# Fitting a Helical Minibinder to Ketosteroid Isomerase

How do you grip a surface that is both greasy and charged? Our site, on a ketosteroid isomerase from Rickettsiales, sets exposed isoleucines among acids, lysines and polar loops. A binder has to cover the hydrocarbon while compensating any polar group it takes away from water.

Here is the target: MINYQNIKDLFSNLENNNSAEFFKNVADNVEWKVMGQHPLGGLYNSKESFLESTFHRLNKILKDGVILKVNDIFIDERKNVAIVEMDSISIAKDGKPFDNIYCWIVHFNDQVITKVHAYVDSALVKQLIEENE

And our 94-residue starting binder: MGEVIRLVRELIRALRREAPDARRNAKVLNFLLDKMEEAAAAGKRKQFKFKARVALARARYAVRSEGIESDEVEDLMERIQEEAEEISEADDNN

Computed backbone of the complex, before any changes:
Amino acid sequence: MINYQNIKDLFSNLENNNSAEFFKNVADNVEWKVMGQHPLGGLYNSKESFLESTFHRLNKILKDGVILKVNDIFIDERKNVAIVEMDSISIAKDGKPFDNIYCWIVHFNDQVITKVHAYVDSALVKQLIEENE
Amino acid sequence: MGEVIRLVRELIRALRREAPDARRNAKVLNFLLDKMEEAAAAGKRKQFKFKARVALARARYAVRSEGIESDEVEDLMERIQEEAEEISEADDNN
């Protein structure tokens, strides 16, 4: 069963440049849907495809990679679902901040993430990609 | 790690005096300072240096975007970079 402290500890990895540790808890066949009309948007049906299309792509244009600061966590224990609100605090290699905002709805089977709906500011993602790729 | 924390705290205060309305930058920098203090207390030198590097990048952005021309701010950023680079990662367990 997921709880607040376990989710906070798991997501701290995304704050601390330790995304490899975070993704150890993500199923290889995760369903990860990035909402919105922008270059990173879409449905990804594996951890590998999600990482290649999103985190790895962004790491090439963000000075210190994707850095996500958790602002709030809401948990539905019966459905084994966490809702995590976050800000990006990354700086792009062009020196401009990528101050994006996120809401991830995260579904677990036991302690493993199996499905994510990721809501983001599409305009900021589009702008970042257009200006830095 | 203590000296870097002191310098970052002073940098935040100086940036606040130069650009008091740049609240997002101040919020991000204060968050990073808090996390640097946590890392230092936990002996997590890699995390500490990472947060210091991110804080410097944000501070440099703040200087550019607000048009800050302050020798104090530039000196603090240079000293933070030098002091943080000297922190050893050799025995960091995190």
């Amino acid at each position: 069963m997921i709880n607040y402290q376990n989710i906070k500890d798991l997501f701290s990895n995304l704050e601390n440049n330790n995304s490899a540790e975070f993704f150890k808890n993500v199923a290889d066949n995760v369903e990860w849907k990035v909402m919105g009309q922008h270059p990173l948007g879409g449905l990804y049906n594996s951890k590998e495809s999600f990482l290649e299309s999103t985190f790895h792509r962004l790491n090439k244009i963000l000075k210190d990679g994707v850095i996500l600061k958790v602002n709030d966590i809401f948990i539905d224990e019966r459905k084994n679902v966490a809702i995590v609100e976050m800000d990006s605090i990354s700086i792009a290699k062009d020196g401009k901040p990528f101050d994006n905002i996120y809401c991830w709805i995260v579904h677990f089977n036991d302690q493993v993430i199996t499905k994510v709906h990721a809501y983001v500011d599409s305009a900021l993602v589009k702008q970042l990609i257009e200006e830095n790729e | 790690m203590g000296e870097v924390i002191r310098l970052v705290r002073e940098l935040i205060r100086a940036l606040r005096r130069e650009a008091p309305d740049a609240r997002r930058n101040a919020k991000v920098l204060n968050f990073l300072l808090d996390k640097m203090e946590e890392a230092a207390a936990a002996g997590k030198r890699k995390q500490f240096k990472f947060k210091a590097r991110v804080a410097l990048a944000r501070a440099r952005y703040a200087v550019r975007s607000e048009g800050i021309e302050s020798d104090e701010v530039e000196d603090l950023m240079e000293r933070i970079q030098e002091e943080a680079e000297e922190i050893s990662e050799a025995d960091d367990n995190n």

The binder faces the site with its second and third helices. Every structure and binding outcome here is a computed prediction, not a measurement. At each step, a script mutates the best binder so far, which we call the parent.

## 1. F31W

We begin on helix 2, where binder F31 rests against target E15, K69 and I89. F31W is classified as affinity-neutral in the prediction, so the parent stays. Tryptophan touches the same residues, while binder K51 loses its salt bridge to target E15. The larger ring apparently adds little.

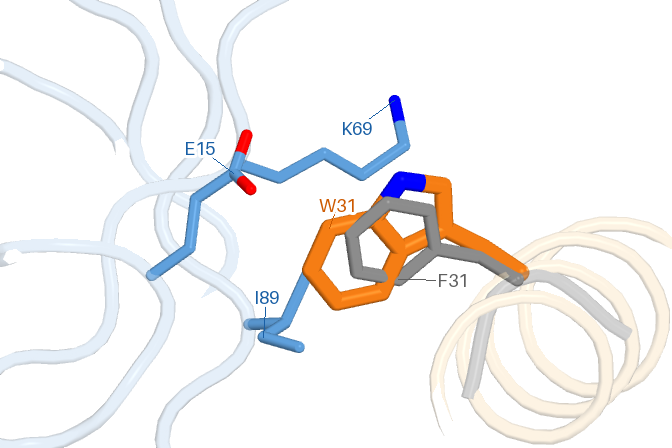
F31W beside target E15, K69 and I89, with the old side chain gray, the new one orange and target residues blue. In every panel, a dashed line is a polar contact in that particular model; the text counts only contacts that most of the models share.

## 2. A57M

On helix 3, binder A57 touches target I91. According to the model, A57M leaves binding essentially unaffected, and we keep the parent. Methionine reaches target K63 instead, and binder L32 and V54 lose some packing, perhaps an even trade.

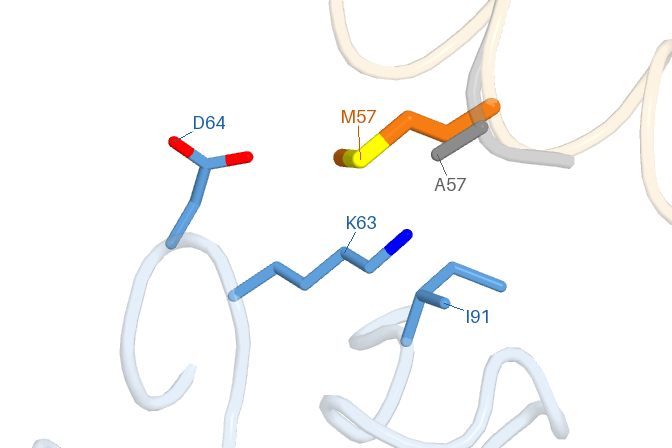
A57M with target K63, D64 and I91.

## 3. V54S and Y61F

Binder V54 sits against target D64 and I67, and binder Y61 against target K96 and P97. The predicted effect of V54S with Y61F is null, so neither is kept. Serine hydrogen-bonds to D64 and phenylalanine still covers P97. The new bond may offset the lost packing.

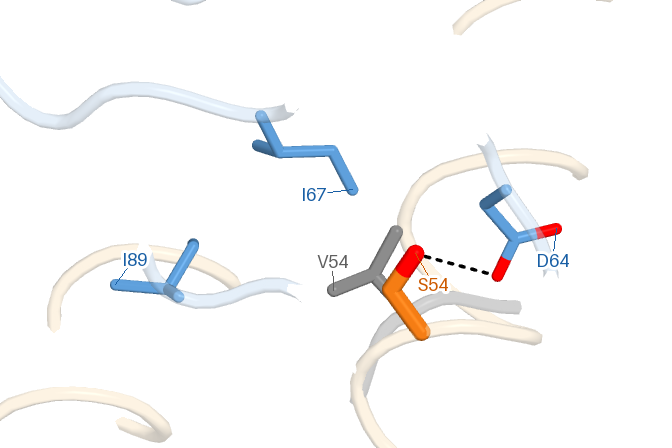
V54S with target D64, I67 and I89.

## 4. F31E

Now F31E puts an acid where the binder's ring meets target E15, K69 and I89. Where this mutation is made, predicted affinity is preserved, and the parent stands. Glutamate forms a salt bridge with K69 but leaves I89 and sits near target D87, which binder R24 releases. Gains and losses seem to cancel.

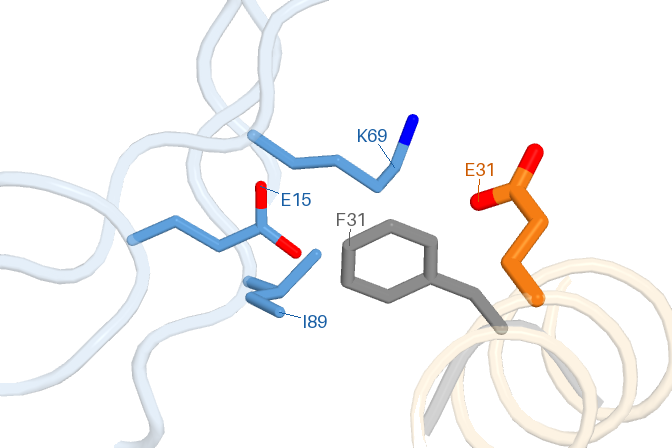
F31E with target E15, K69 and I89.

## 5. K27E

Binder K27, on helix 2, lies close to another positive charge, target K69. After K27E, predicted binding is better than the parent's, and we carry it forward. Glutamate bridges to K69. Turning repulsion into attraction probably outweighs its proximity to the acidic target D87.

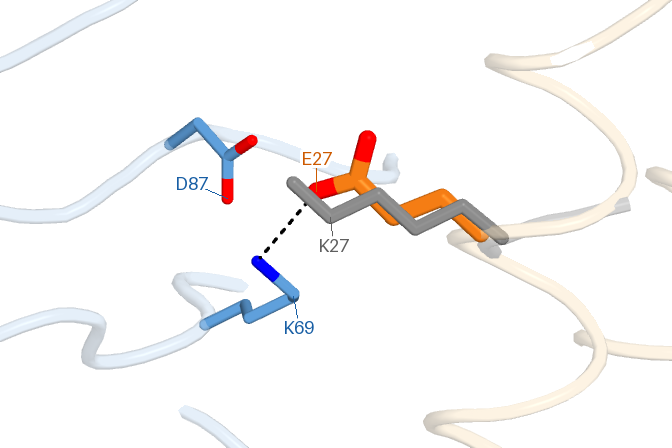
K27E with target K69 and D87.

## 6. K44N and F50Y

Binder K44 is a loop residue without steady target contact, while F50, on helix 3, lies against target N17, D64 and I67. Together, K44N and F50Y improve predicted binding, giving us a new parent. Tyrosine retains that packing and hydrogen-bonds to the D64 backbone; asparagine stays clear of the target. The bond may help, but we cannot separate the mutations.

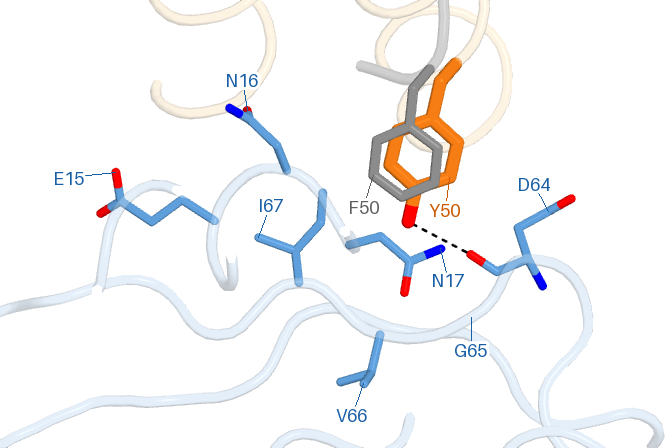
F50Y with target E15 to N17 and D64 to I67.

## 7. R24A, K51Y and A57V

Binder R24 bridges target D87 and D99 and hydrogen-bonds to the target's S88 backbone. Binder K51 meets target N16 and I67, and A57 grazes target I91. The prediction classes R24A, K51Y and A57V together as strongly affinity-reducing, and we discard them. Tyrosine and valine both find contacts, but alanine makes none, and binder E27 loses target K69. Removing the arginine's network is the likeliest cause.

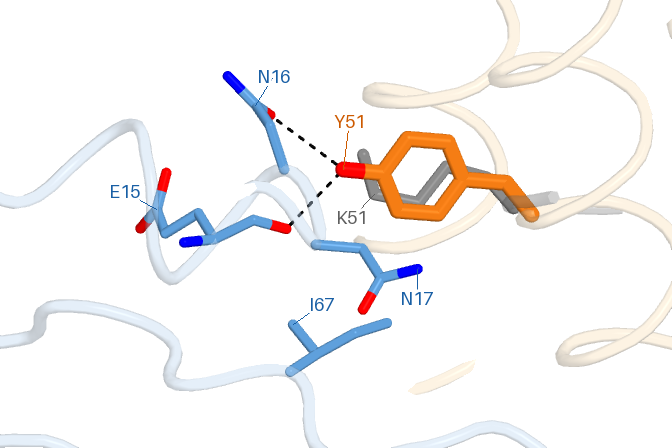
K51Y with target E15, N16, N17 and I67.

## 8. Y50F and R58N

Binder Y50 bonds to the target's D64 backbone, and binder R58 touches target P97 and pairs with D99. According to the model, Y50F with R58N decreases binding, so the parent remains. Phenylalanine still packs but cannot make that bond, and asparagine settles on target I91. Salt bridges disappear at binder positions 24, 27 and 58, plausibly explaining the decline.

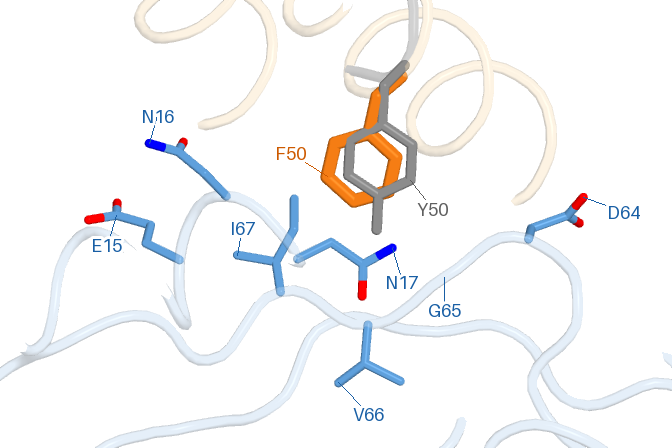
Y50F with target E15 to N17 and D64 to I67.

## 9. R24H, Q47S and R53H

Binder R24 holds target D87 and D99, Q47 bonds to target N16, and R53 pairs with target D64. The predicted effect of R24H, Q47S and R53H is unfavorable, and none is kept. The histidines hydrogen-bond to D99 and D64, while serine hardly reaches N16. Shorter and mostly uncharged, histidine probably substitutes poorly for arginine beside these acids.

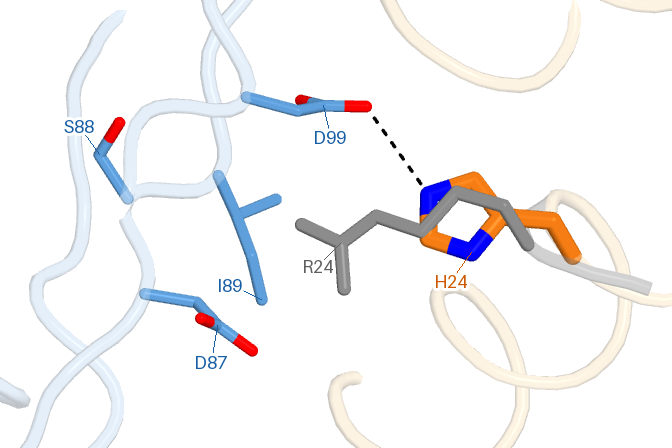
R24H with target D87, S88, I89 and D99.

## 10. F31D, K35E and R58Y

Binder F31 covers target I67, K69 and I89, while binder K35 and R58 pair with target E15 and D99. With F31D, K35E and R58Y, predicted affinity falls steeply, and the parent stays. The model finds no reliable placement, so we can only infer: a ring and two salt bridges are removed, and new acids would face an already acidic surface.

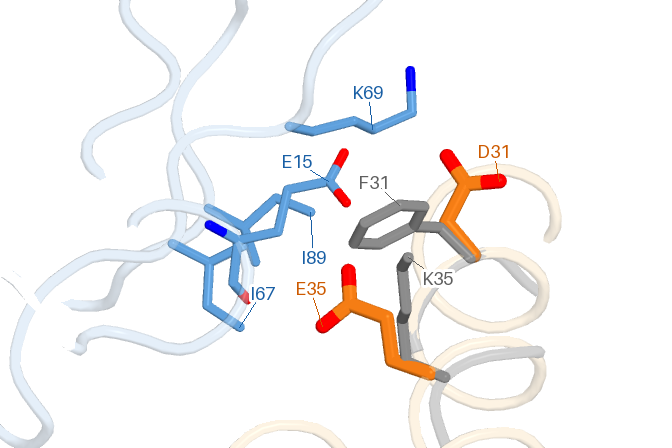
F31D and K35E laid onto the earlier design's pose, with target E15, I67, K69 and I89.

## 11. F31G and R64F

Binder F31 spans the same patch, and binder R64 hydrogen-bonds to the backbone of target G95. After F31G and R64F, predicted binding is far worse than the parent's, so we drop both. The pose is uncertain. Glycine offers no side chain and can loosen a helix, while phenylalanine cannot donate arginine's bond; either could matter.

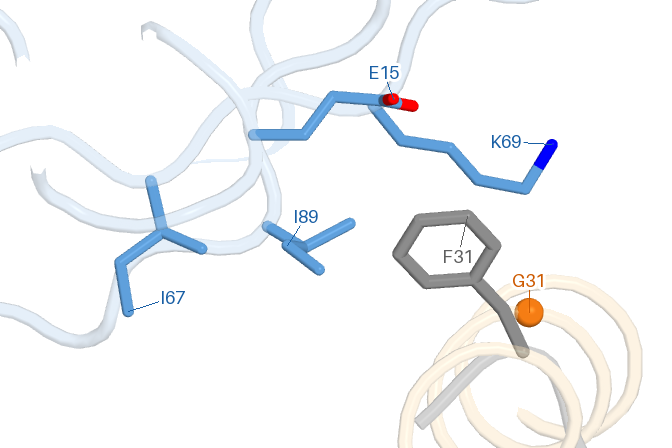
F31G with target E15, I67, K69 and I89.

## 12. Q47K, A57S and R58K

Binder Q47 bonds to target N16, A57 brushes target I91, and R58 meets target P97 and D99. Q47K, A57S and R58K greatly weaken predicted binding and are set aside. K47 scarcely touches N16, serine contacts I91, and K58 keeps the D99 bridge while reaching target I89 and S90. But binder R24 loses target S88 and D99, suggesting that preserving charge need not preserve the surrounding network.

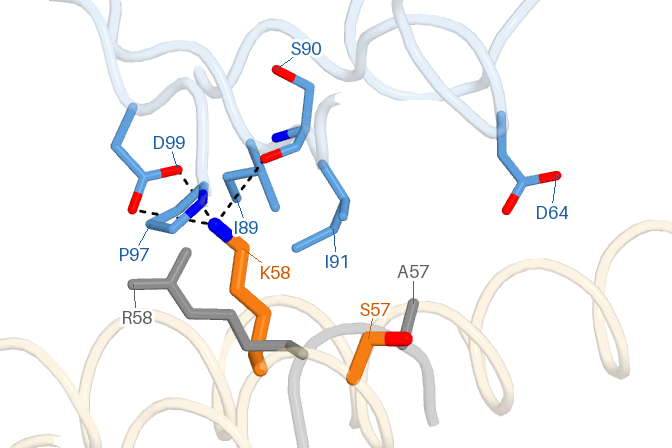
R58K and A57S with target D64, I89, S90, I91, P97 and D99.

## 13. F31K, Q47L and Y61H

Binder F31 lies over target I67, K69 and I89, Q47 meets target N16, and Y61 rests on target P97. F31K, Q47L and Y61H are classified as sharply reducing predicted affinity, leaving the parent unchanged. No trustworthy pose emerges. Lysine might repel K69, and leucine's side chain cannot hydrogen-bond to N16, but the cause remains open.

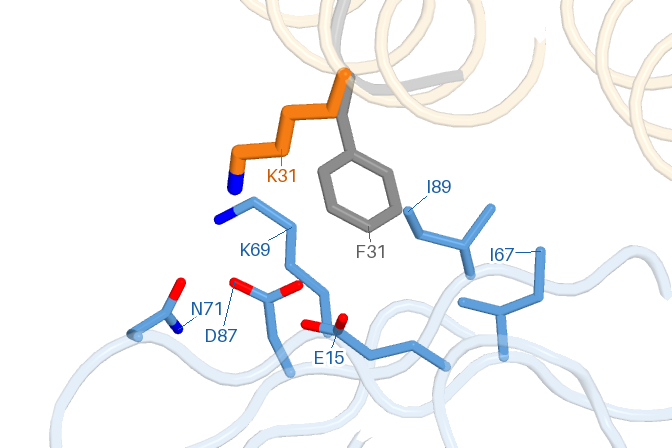
F31K laid onto the earlier design's pose, with target E15, I67, K69, N71, D87 and I89.

## 14. Y50F, K51H and A90S

Binder Y50 contacts target N17, D64 and I67, binder K51 meets target N16 and I67, and binder A90 sits in a loop without steady contact. According to the model, Y50F, K51H and A90S increase binding, making this our parent. Phenylalanine adds packing against N16. Histidine also touches N16 and bonds to the target's E15 backbone, while serine remains unengaged.

Binder K35 now bonds to N16 too, so a better fit there may explain the shared gain. Evidently the tyrosine hydroxyl is dispensable in this setting.

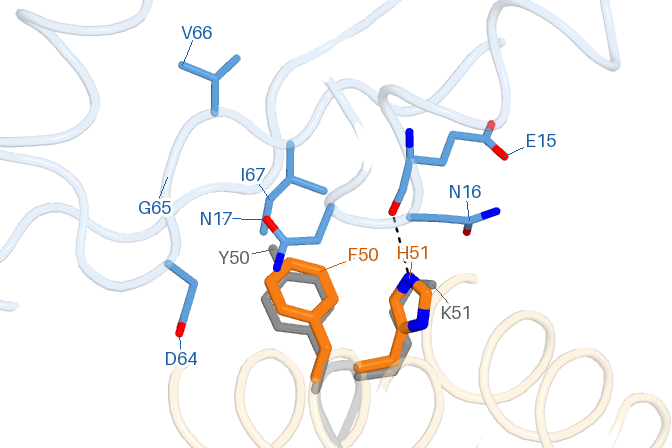
Y50F and K51H with target E15 to N17 and D64 to I67.

## 15. F50H and Y61V

Binder F50 nestles among target N16, N17, D64 and I67, and Y61 covers target P97. The computed effect of F50H with Y61V on binding is unfavorable, and we retain the parent. Valine touches target I91 and P97. Histidine bonds to N17 but leaves N16 and I67, so lost hydrophobic cover may be the cost.

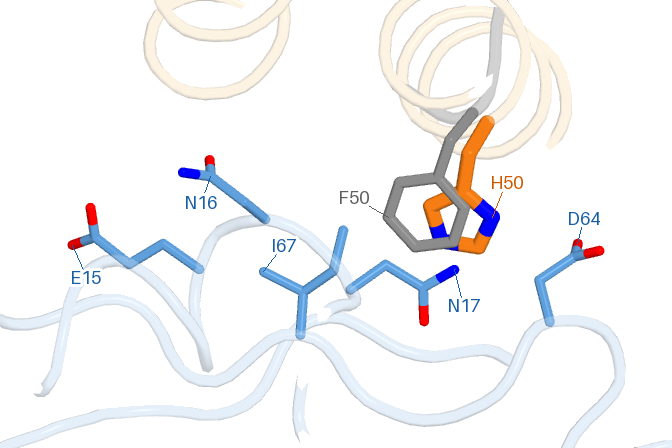
F50H with target E15, N16, N17, D64 and I67.

## 16. F31W, F50K and S88D

Binder F31 touches target E15, K69 and I89, F50 lies between target N16, N17, D64 and I67, and the binder's own S88 has no steady contact. With F31W, F50K and S88D, predicted affinity slips, so the parent holds. Tryptophan adds I67, aspartate remains unengaged, and lysine only skims the asparagines. Since F31W alone is neutral in step 1, suspicion falls on F50K.

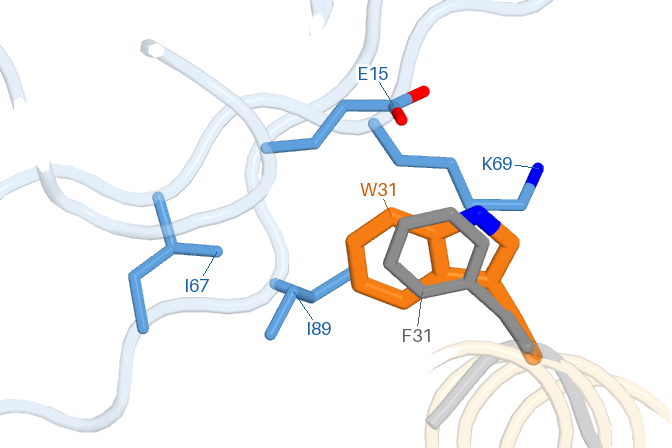
F31W with target E15, I67, K69 and I89.

## 17. K35Q and R53K

Binder K35 pairs with target E15 and bonds to N16, while binder R53 pairs with target D64. After K35Q and R53K, modelled binding is worse than the parent's, and neither advances. K53 keeps its salt bridge, but glutamine makes only glancing contact. Losing the charge opposite E15 seems the likelier reason.

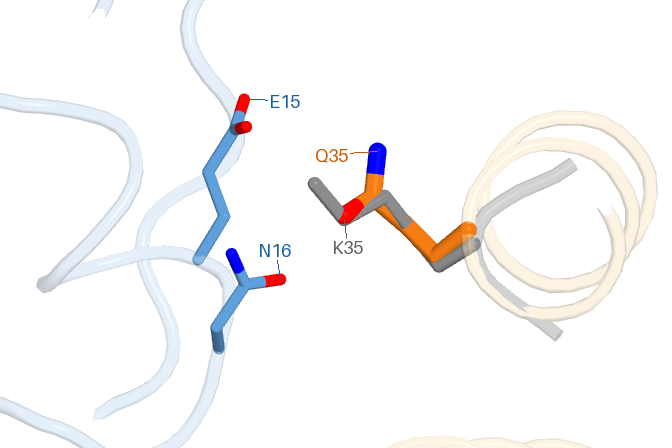
K35Q with target E15 and N16.

## 18. N44K and H51L

Binder N44 has no steady target contact, while H51 touches target N16 and bonds to the E15 backbone. N44K with H51L greatly weakens predicted binding, and the parent stays. Neither new side chain engages the target, and binder K35 loses its bond to N16. Leucine probably suits this polar edge poorly, though reversing K44N could contribute.

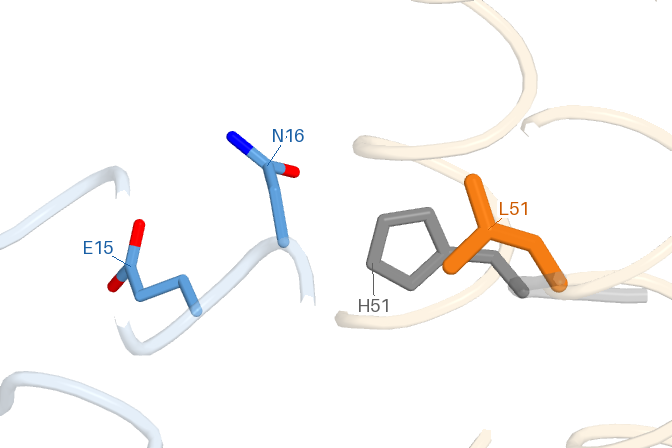
H51L with target E15 and N16.

## What this target asks of a binder

The best design comes from step 14 and carries K27E, K44N, K51H and A90S. Its modelled interface is confident, and its predicted binding is far better than the starting binder's.

Here is its sequence: MGEVIRLVRELIRALRREAPDARRNAEVLNFLLDKMEEAAAAGNRKQFKFHARVALARARYAVRSEGIESDEVEDLMERIQEEAEEISESDDNN

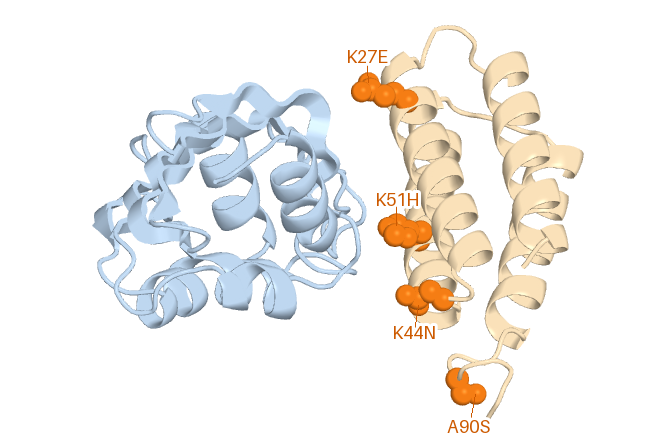
The whole final complex, with the target pale blue, the binder pale orange and side chains that differ from the start as orange spheres.

The predictions favor matched charges around a hydrophobic center. Our cleanest evidence is for an acid at binder position 27, opposite target K69. They also favor binder arginines at 24 and 58 for target D87 and D99, lysine at 35 for target E15, and a positive charge at 53 for target D64, although these lessons come from combined mutations.

In the center, binder V28, F31 and L32 cover target I89, while phenylalanine or tyrosine at 50 covers target I67. Position 31 tolerates tryptophan, and even glutamate in the starting binder. At the edges, the predictions favor hydrogen-bonding side chains at binder 47 and 51 near target E15 and N16, with a ring at 61 over target P97.

They argue against a positive charge facing target K69, shortening the binder's arginines, or putting a polar replacement for the benzene ring at 50 or leucine at 51. And after any mutation, look at the neighbors: a new contact may cost an old one elsewhere.